The target is an asparagine synthetase from Gammaproteobacteria.

Target sequence: MSRVHYFLIPFLIQLAACQTLGEHTRAESLENILRSYEASIRWTSGQQAYNFLPPDHKDKEYKPVSKNIRVTHYEVVQGPTMLGEDKAIQTAVIQYVLQDSQILKEIIDKQEWRYDEEGEVWHLYSPVPTFN

Starting binder sequence: NLLEFIKSIEDEDEREFYNFLYYLLKPKYSKFRKKVKGMNDEEIEKLFRKKMKGQFPLFIEAAKELGIKDFTEEEIVKFYVKLVKEKEQ

A model of the two together, with the target as the first chain:
Amino acid sequence: MSRVHYFLIPFLIQLAACQTLGEHTRAESLENILRSYEASIRWTSGQQAYNFLPPDHKDKEYKPVSKNIRVTHYEVVQGPTMLGEDKAIQTAVIQYVLQDSQILKEIIDKQEWRYDEEGEVWHLYSPVPTFN
Amino acid sequence: NLLEFIKSIEDEDEREFYNFLYYLLKPKYSKFRKKVKGMNDEEIEKLFRKKMKGQFPLFIEAAKELGIKDFTEEEIVKFYVKLVKEKEQ
């Protein structure tokens, strides 16, 4: 009787440890990267968003962001939605102000993300939005 | 590890800022990752400062607006060196 109880307790402790390791799932990795991408849009007016592109896209797609642009709002309105294990999509609404005229503008940013198995990281495969 | 350090930060704005830096600066392709693993700290610092030339003020100003005290170019560089030398999980 008592020996059966002792075996069950250590087994349950090991199961809890395995569940903690699952917090590093591919979906959790995506969630963390999407928060960092949002911050790159909000805190650097998109200047640092190009760092999320695949390495072979980054230099070809880079565009300087005008100092006249200030991002005021970022809201995910759809997703993130996983498409299998290696793709995700989401849509964000981004509001920004032209500082010289105080004109408020809005863009819809449809994002595609792909998981790089070798790098173990998500990359942005849609364009970084241009703020005009 | 560096992620556990970030999770332990009490101030929410500071925690989110370091989380932003972590996922922004994490090496994103295997060839570059292999290159930096063979470098010492001084070589990594030199490479990163060259890559980031002119961009450090963006991060310093963002940290200042978030109330993060004494965040400097040296802090970003030290963070990057720890980040690229950290073993992947």

All structures and binding effects described here were computed, and none was measured.

The first variant, F17H+N19L, was strongly disfavored by the calculation relative to the starting design. In the binder's second helix, Phe17 had rested against the target's Trp43, while Asn19 only grazed the target's Asn32, Arg35 and Ser36. A more polar histidine may have suited the tryptophan poorly, but the variant could not be placed reliably, and neither edit was tested alone.

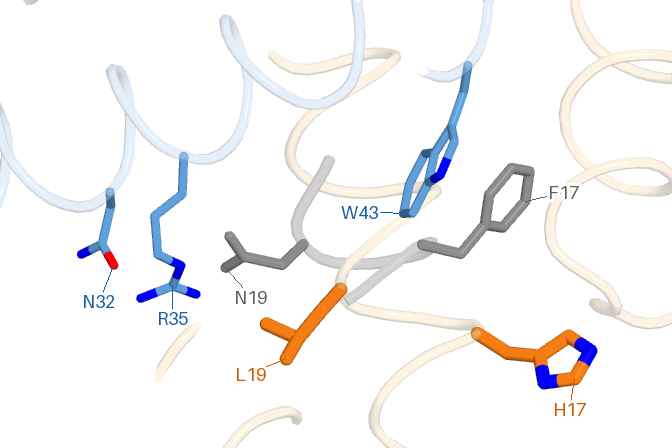
F17H+N19L is laid onto the earlier pose, with old side chains in gray, new ones in orange, and the target's Asn32, Arg35 and Trp43 in blue. Dashes in these pictures mark polar contacts in a single prediction; the text follows the consensus of the predictions, so the two can differ.

With F20W+L66R, predicted binding was greatly improved. The binder's Phe20 had lain against Ser36, Ala39, Ser40 and Trp43 on a target helix. Tryptophan kept its backbone hydrogen bond to Ser36, extended the packing to Thr44 and Gln48, and added a hydrogen bond to Ser40. Its larger ring and NH group plausibly suited this partly polar surface. In the binder's third helix, Arg66 lay against Trp43 as leucine had, and may share the credit. Although binder Glu16 lost its salt bridge to target Arg35 and Phe17 eased away from Trp43, this became the best design so far, and both edits were carried forward.

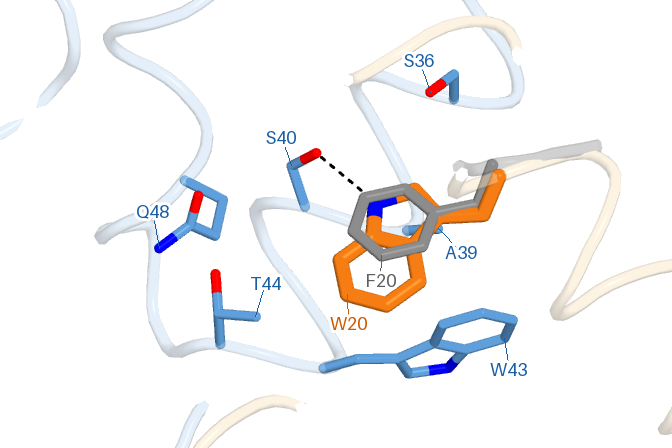
F20W is shown with the target's Ser36, Ala39, Ser40, Trp43, Thr44 and Gln48.

E16M+F17L ranked far worse than that design. Both binder residues had by then been only at the fringe of the target's Trp43, and the variant had no dependable pose. Such faint contacts did not explain so large a loss.

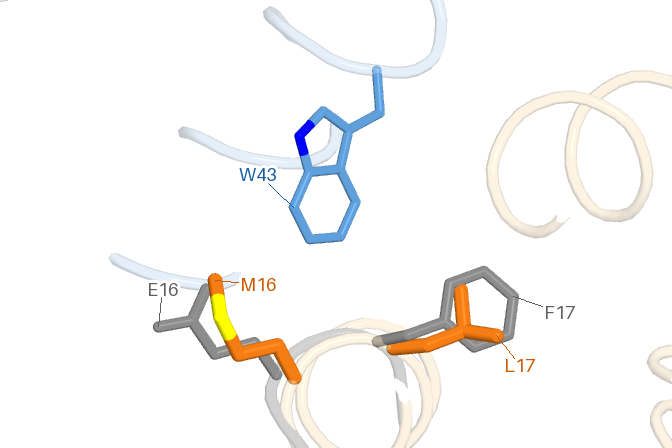
E16M+F17L is overlaid on the earlier pose beside the target's Trp43.

F17V+K28N was expected to hurt binding badly. Binder position 17 remained marginal as valine. The binder's Lys28, however, had packed against the target's Phe52, Val121 and His123, with a backbone hydrogen bond to His123, whereas asparagine merely brushed the region around target Pro55. The binder shifted, and its Tyr29 and Ser30 lost their contacts. Asparagine was perhaps too short to replace the hydrocarbon stem of lysine.

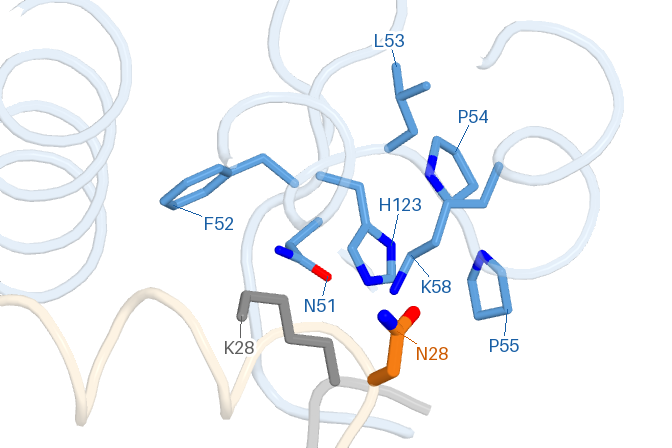
K28N is shown among the target's Asn51, Phe52, Pro55, Lys58 and His123.

F59K reduced predicted binding. In the binder's third helix, Phe59 had packed against the target's Gln48, and lysine formed a hydrogen bond to it instead. The pose moved, costing binder Leu24 its backbone bond to target Ser36 and binder Lys28 its packing on target Phe52 and Val121. The new bond apparently did not make up for these losses.

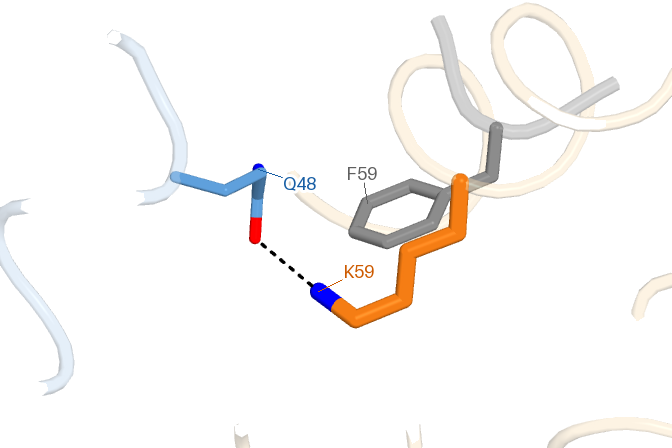
F59K is shown next to the target's Gln48.

The calculation strongly disfavored Y23M+F59T. The binder's Tyr23 had hydrogen-bonded to the target's Asn32 and packed against Asn32 and Ile33, while Phe59 covered target Gln48. Removing both rings may have stripped too much packing surface, though no trustworthy pose emerged to show it.

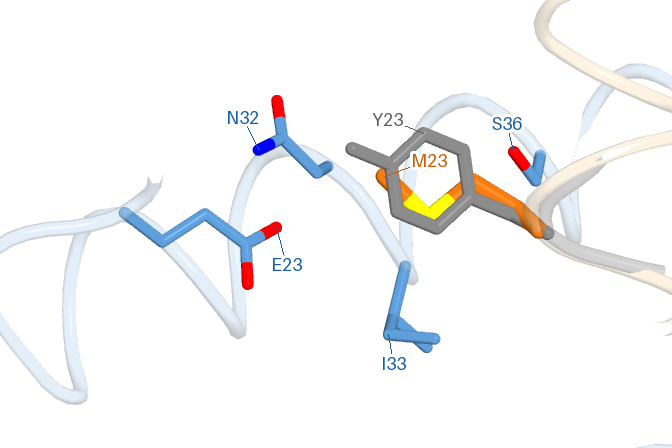
Y23M is shown with the target's Glu23, Asn32, Ile33 and Ser36.

For W20E, predicted binding fell sharply. Glutamate formed a salt bridge with the target's Arg42 and a hydrogen bond with Trp43, but gave up the tryptophan's broad coverage from Ser36 to Gln48. As the binder moved, its Tyr23 also lost its bond to target Asn32 and its packing on Ile33. This single edit suggested that a large ring at position 20 seated the helix in a way that a charge pair could not.

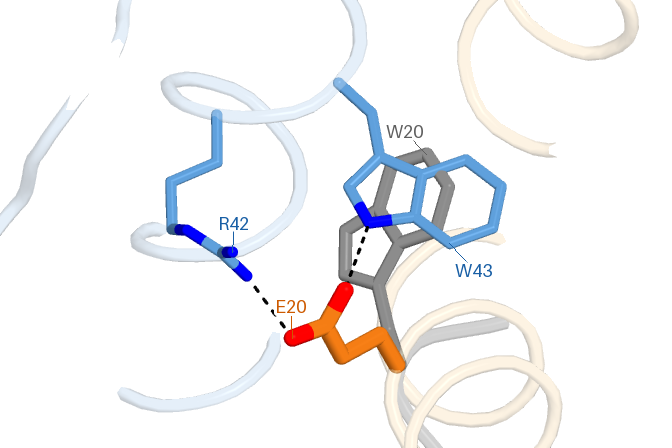
W20E is shown with the target's Arg42 and Trp43, the old binder laid onto the new pose.

L24W+R33N ranked much worse. The binder's Leu24 had fitted against the target's Gln48, Asn51 and Phe52, and tryptophan kept these partners while adding a hydrogen bond to the Gln48 backbone. Binder Arg33 had reached the backbone of Gly119 in a target loop, where the shorter asparagine made no lasting contact. The pose shifted, and binder Lys28 left target Phe52, Val121 and His123. Either extra bulk at 24 or lost reach at 33 could have been responsible.

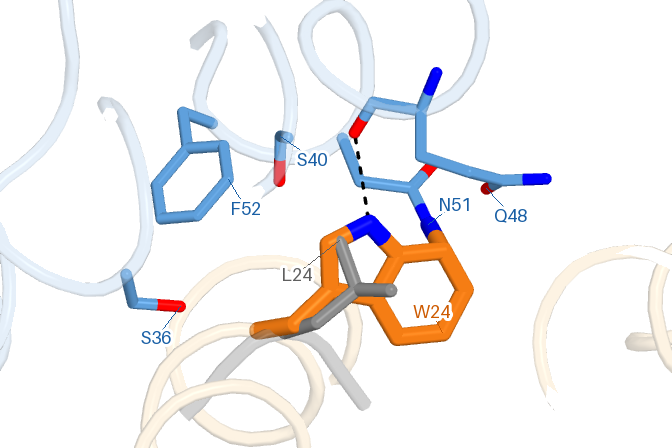
L24W is shown with the target's Ser36, Ser40, Gln48, Asn51 and Phe52.

W20M+R33H was also expected to hurt greatly, and its placement on the target was uncertain. Methionine lacked the flat ring and NH group that the binder's Trp20 had presented around target Ser40. Histidine was shorter than the arginine that had reached target Gly119. The two effects could not be separated.

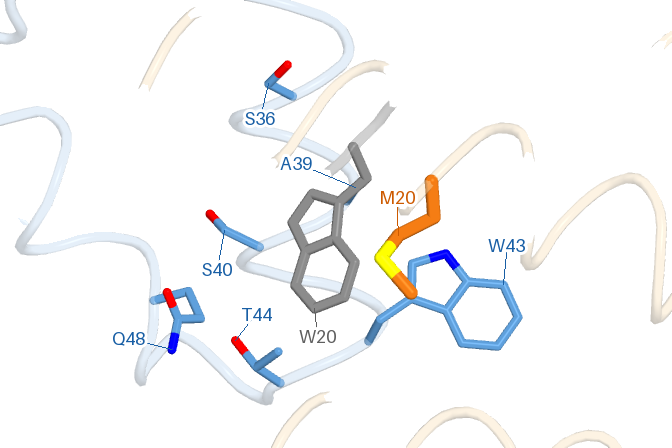
W20M is shown against the target's Ser36, Ala39, Ser40, Trp43, Thr44 and Gln48.

With W20H+A62L, predicted binding was severely reduced, and no reliable pose was found. Histidine retained a ring and a possible hydrogen-bond donor but offered much less surface than the binder's Trp20. Binder Ala62 had scarcely reached the target's Trp43, so leucine might have crowded that spot or the binder's own core.

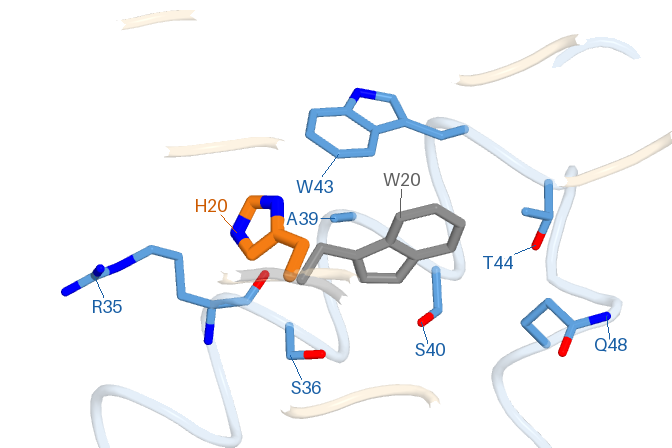
W20H is overlaid on the earlier pose along the target helix, including Ser36, Ser40, Trp43 and Gln48.

Y23F left predicted binding essentially unchanged. Without the hydroxyl, the binder lost this position's hydrogen bond to the target's Asn32, but the ring still packed against Asn32 and Ile33. The ring therefore seemed to supply most of what tyrosine contributed. The edit was not carried forward.

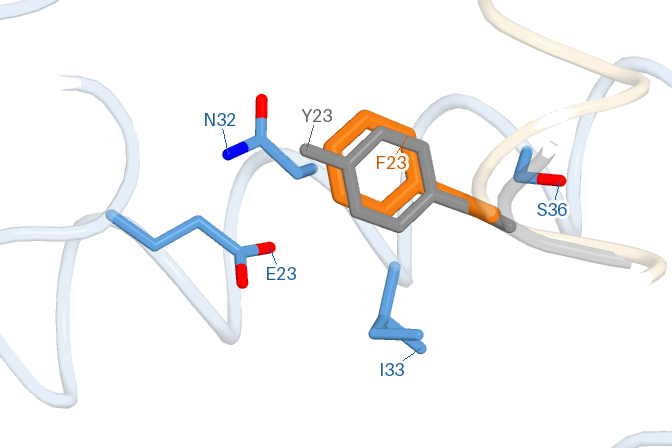
Y23F is shown with the target's Glu23, Asn32, Ile33 and Ser36.

Y29A+Q55E was heavily disfavored by the calculation. The binder's Tyr29 had lain against the target's Pro55, a common pairing of an aromatic ring with proline, and alanine lost that contact. Glutamate at binder position 55 kept the hydrogen bond that glutamine had made to target Gln48. In the shifted pose, binder Lys28 again left target Phe52, Val121 and His123. The missing ring was a plausible cause, though the added charge could not be excluded.

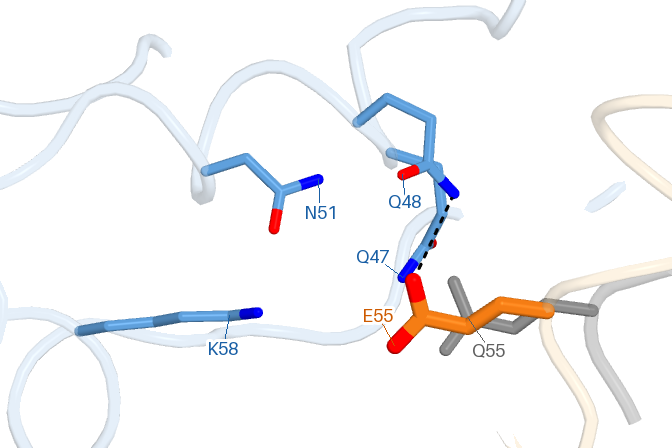
Q55E is shown near the target's Gln47, Gln48, Asn51 and Lys58.

F17M+L24M ranked far below the best design so far. Binder Phe17 had hardly contacted the target, whereas Leu24 had packed against target Gln48, Asn51 and Phe52. Flexible methionine may have filled that site less well than branched leucine, but there was no dependable pose to inspect. Every variant that replaced Phe17 had also fared badly, so a role for it in the binder's own fold remained possible.

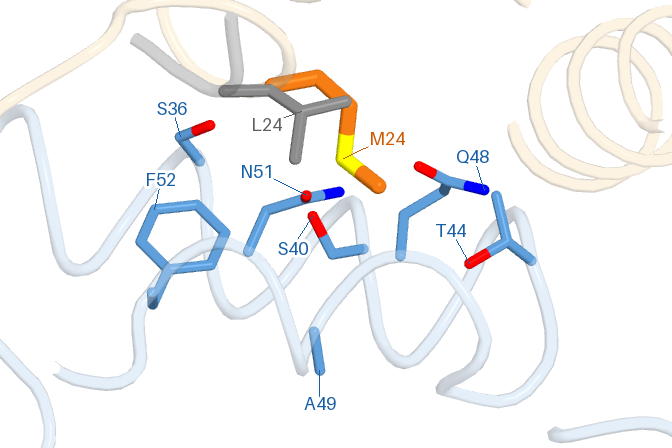
L24M is overlaid on the earlier pose near the target's Ser36, Gln48, Asn51 and Phe52.

Predicted binding was reduced by Y23F+Y29H. Binder Phe23 again packed against the target's Asn32 and Ile33, and His29 still lay against target Pro55. Because Y23F alone had been neutral, the loss pointed to Y29H. The smaller, more polar ring probably made a poorer partner for proline.

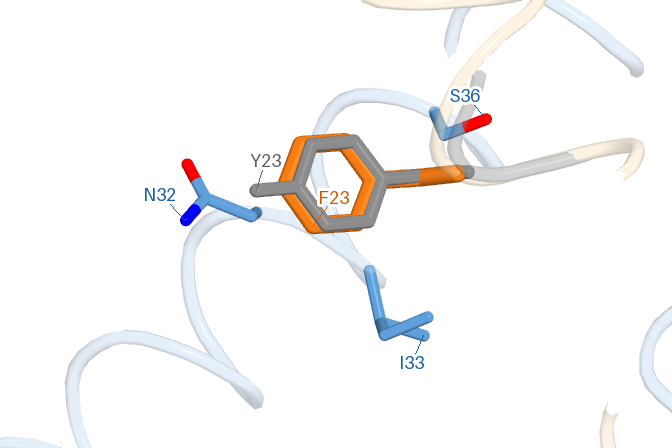
Y23F is shown beside the target's Asn32, Ile33 and Ser36.

Q55D+L58I improved predicted binding. Both edits lay in the binder's third helix, and both weakened local contacts. Aspartate lost glutamine's hydrogen bond to the target's Gln48, and isoleucine only skimmed Gln48, where leucine had packed against Thr44, Gln47 and Gln48. The binder settled differently, however, bringing its Pro27 against the target's Ile33, Phe52 and Val121. The gain may have come from this new hydrophobic packing, and it could not be assigned to either edit. Both were kept in the new best design so far.

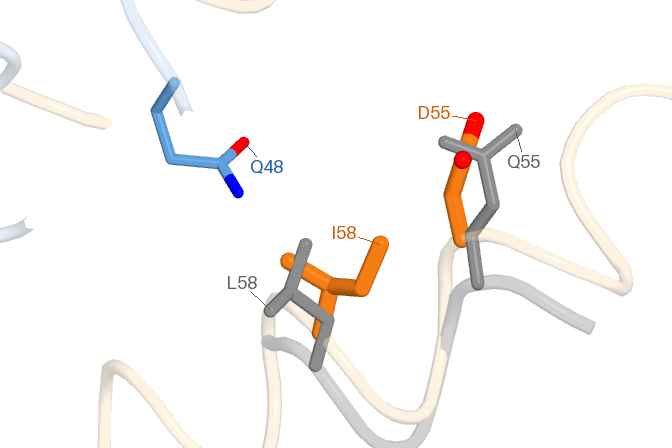
Q55D+L58I is shown by the target's Gln48, with the old binder laid onto the new pose.

Against that design, Y23N+S30A ranked far worse. Asparagine at binder position 23 hydrogen-bonded to the target's Asn32 and Ser36, but no longer packed against Asn32 as the ring had. Alanine removed the bond that binder Ser30 had been making to target His123. The pose changed, and binder Pro27 came away from target Ile33 and Phe52. Polar bonds at 23 seemed a poor substitute for a ring, although S30A may have contributed.

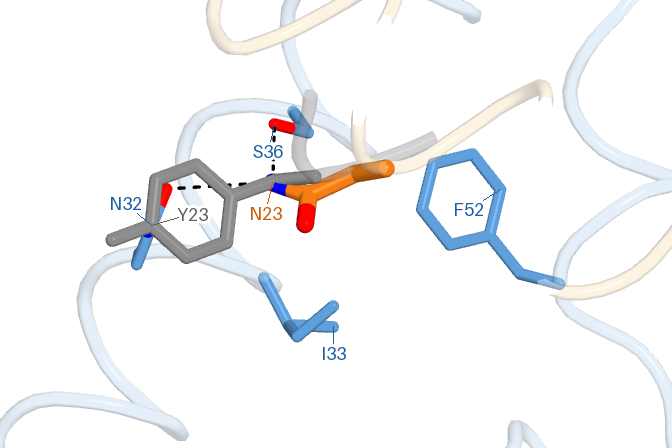
Y23N is shown with the target's Asn32, Ile33, Ser36 and Phe52.

F59Q was favored by the calculation. The binder's Phe59 had been left only brushing the target's Gln48, and glutamine formed a hydrogen bond to it. As the pose adjusted, binder Trp20 regained target Thr44, Leu24 regained Gln48, and Pro27 made a backbone bond to His123, while binder Lys28 and Ser30 gave up some contacts. Lysine at 59 had also bonded to Gln48 yet ranked worse, so the bond alone was not the explanation. A neutral amide may have fitted better, or the edits at 55 and 58 may have made the ring dispensable. F59Q was carried forward.

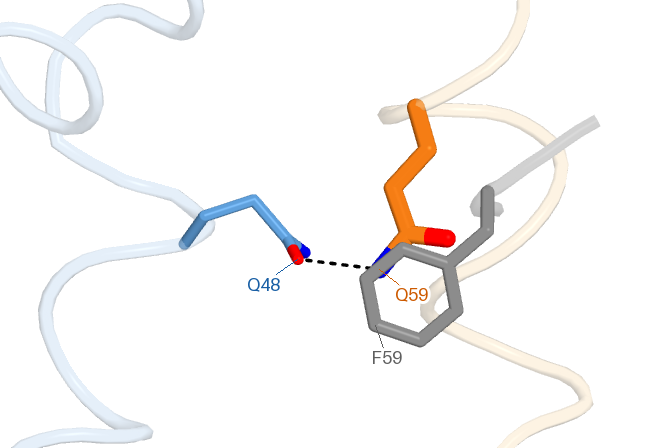
F59Q is shown next to the target's Gln48.

Y23L+L24D was expected to hurt binding severely and could not be positioned with confidence. The binder's Tyr23 had packed against and hydrogen-bonded to the target's Glu23 and Asn32, besides touching Ile33. Binder Leu24 had packed against target Gln48, Asn51 and Phe52. Losing the ring and putting a charge beside Phe52 were both plausible costs.

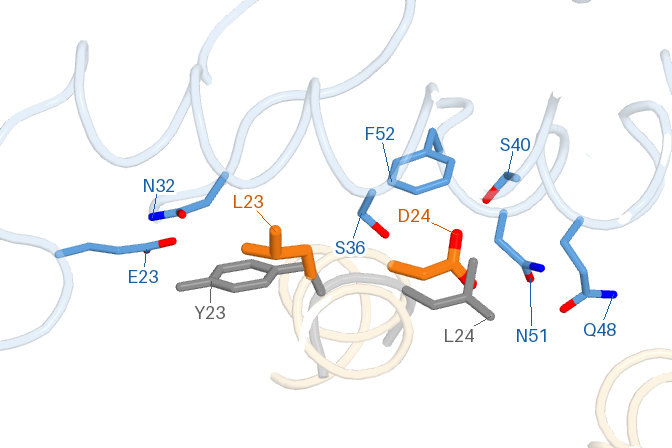
Y23L+L24D is overlaid on the earlier pose among the target's Glu23, Asn32, Gln48, Asn51 and Phe52.

The best design overall carried F20W+Q55D+L58I+F59Q+L66R. It ranked far better than the start, and its interface was predicted with confidence.

Final binder sequence: NLLEFIKSIEDEDEREFYNWLYYLLKPKYSKFRKKVKGMNDEEIEKLFRKKMKGDFPIQIEAAKERGIKDFTEEEIVKFYVKLVKEKEQ

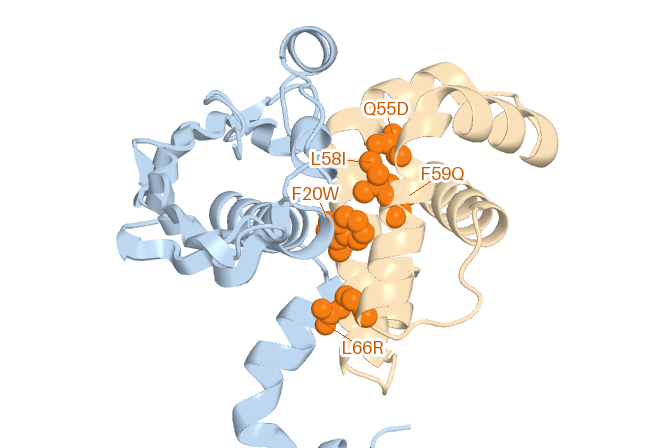
The final complex is shown with the target in pale blue, the binder in pale orange, and side chains that differ from the start as orange spheres.

The predictions favored a binder whose second helix laid large, uncharged side chains along the target. They preferred tryptophan at binder position 20, covering the target's helical face from Ser36 to Gln48, and an aromatic ring at 23, with or without a hydroxyl, against target Asn32 and Ile33. Leucine was retained at 24, beside target Phe52, although its replacements were only tested in pairs. Further along, the final model had binder Pro27 against target Phe52 and His123, and binder Lys26, Lys28, Lys31 and Lys34 meeting target Val121, Asn51, Pro55 and Glu118, respectively. Tyrosine was preferred at 29 in the earlier pose.

On the binder's third helix, the favored arrangement surrounded the target's Gln48. Gln59 hydrogen-bonded to it, and in the final pose Asp55 bonded to both Gln48 and Asn51 while Ile58 packed against Thr44, Gln47 and Gln48. Binder Arg66 lay against target Trp43.

The calculations disfavored glutamate at 20 and lysine at 59, as well as paired edits that shrank 20, removed the ring at 23, or replaced Phe17, Leu24, Lys28 or Arg33. New hydrogen bonds and salt bridges tended not to help predicted binding when they came at the expense of the second helix's packing.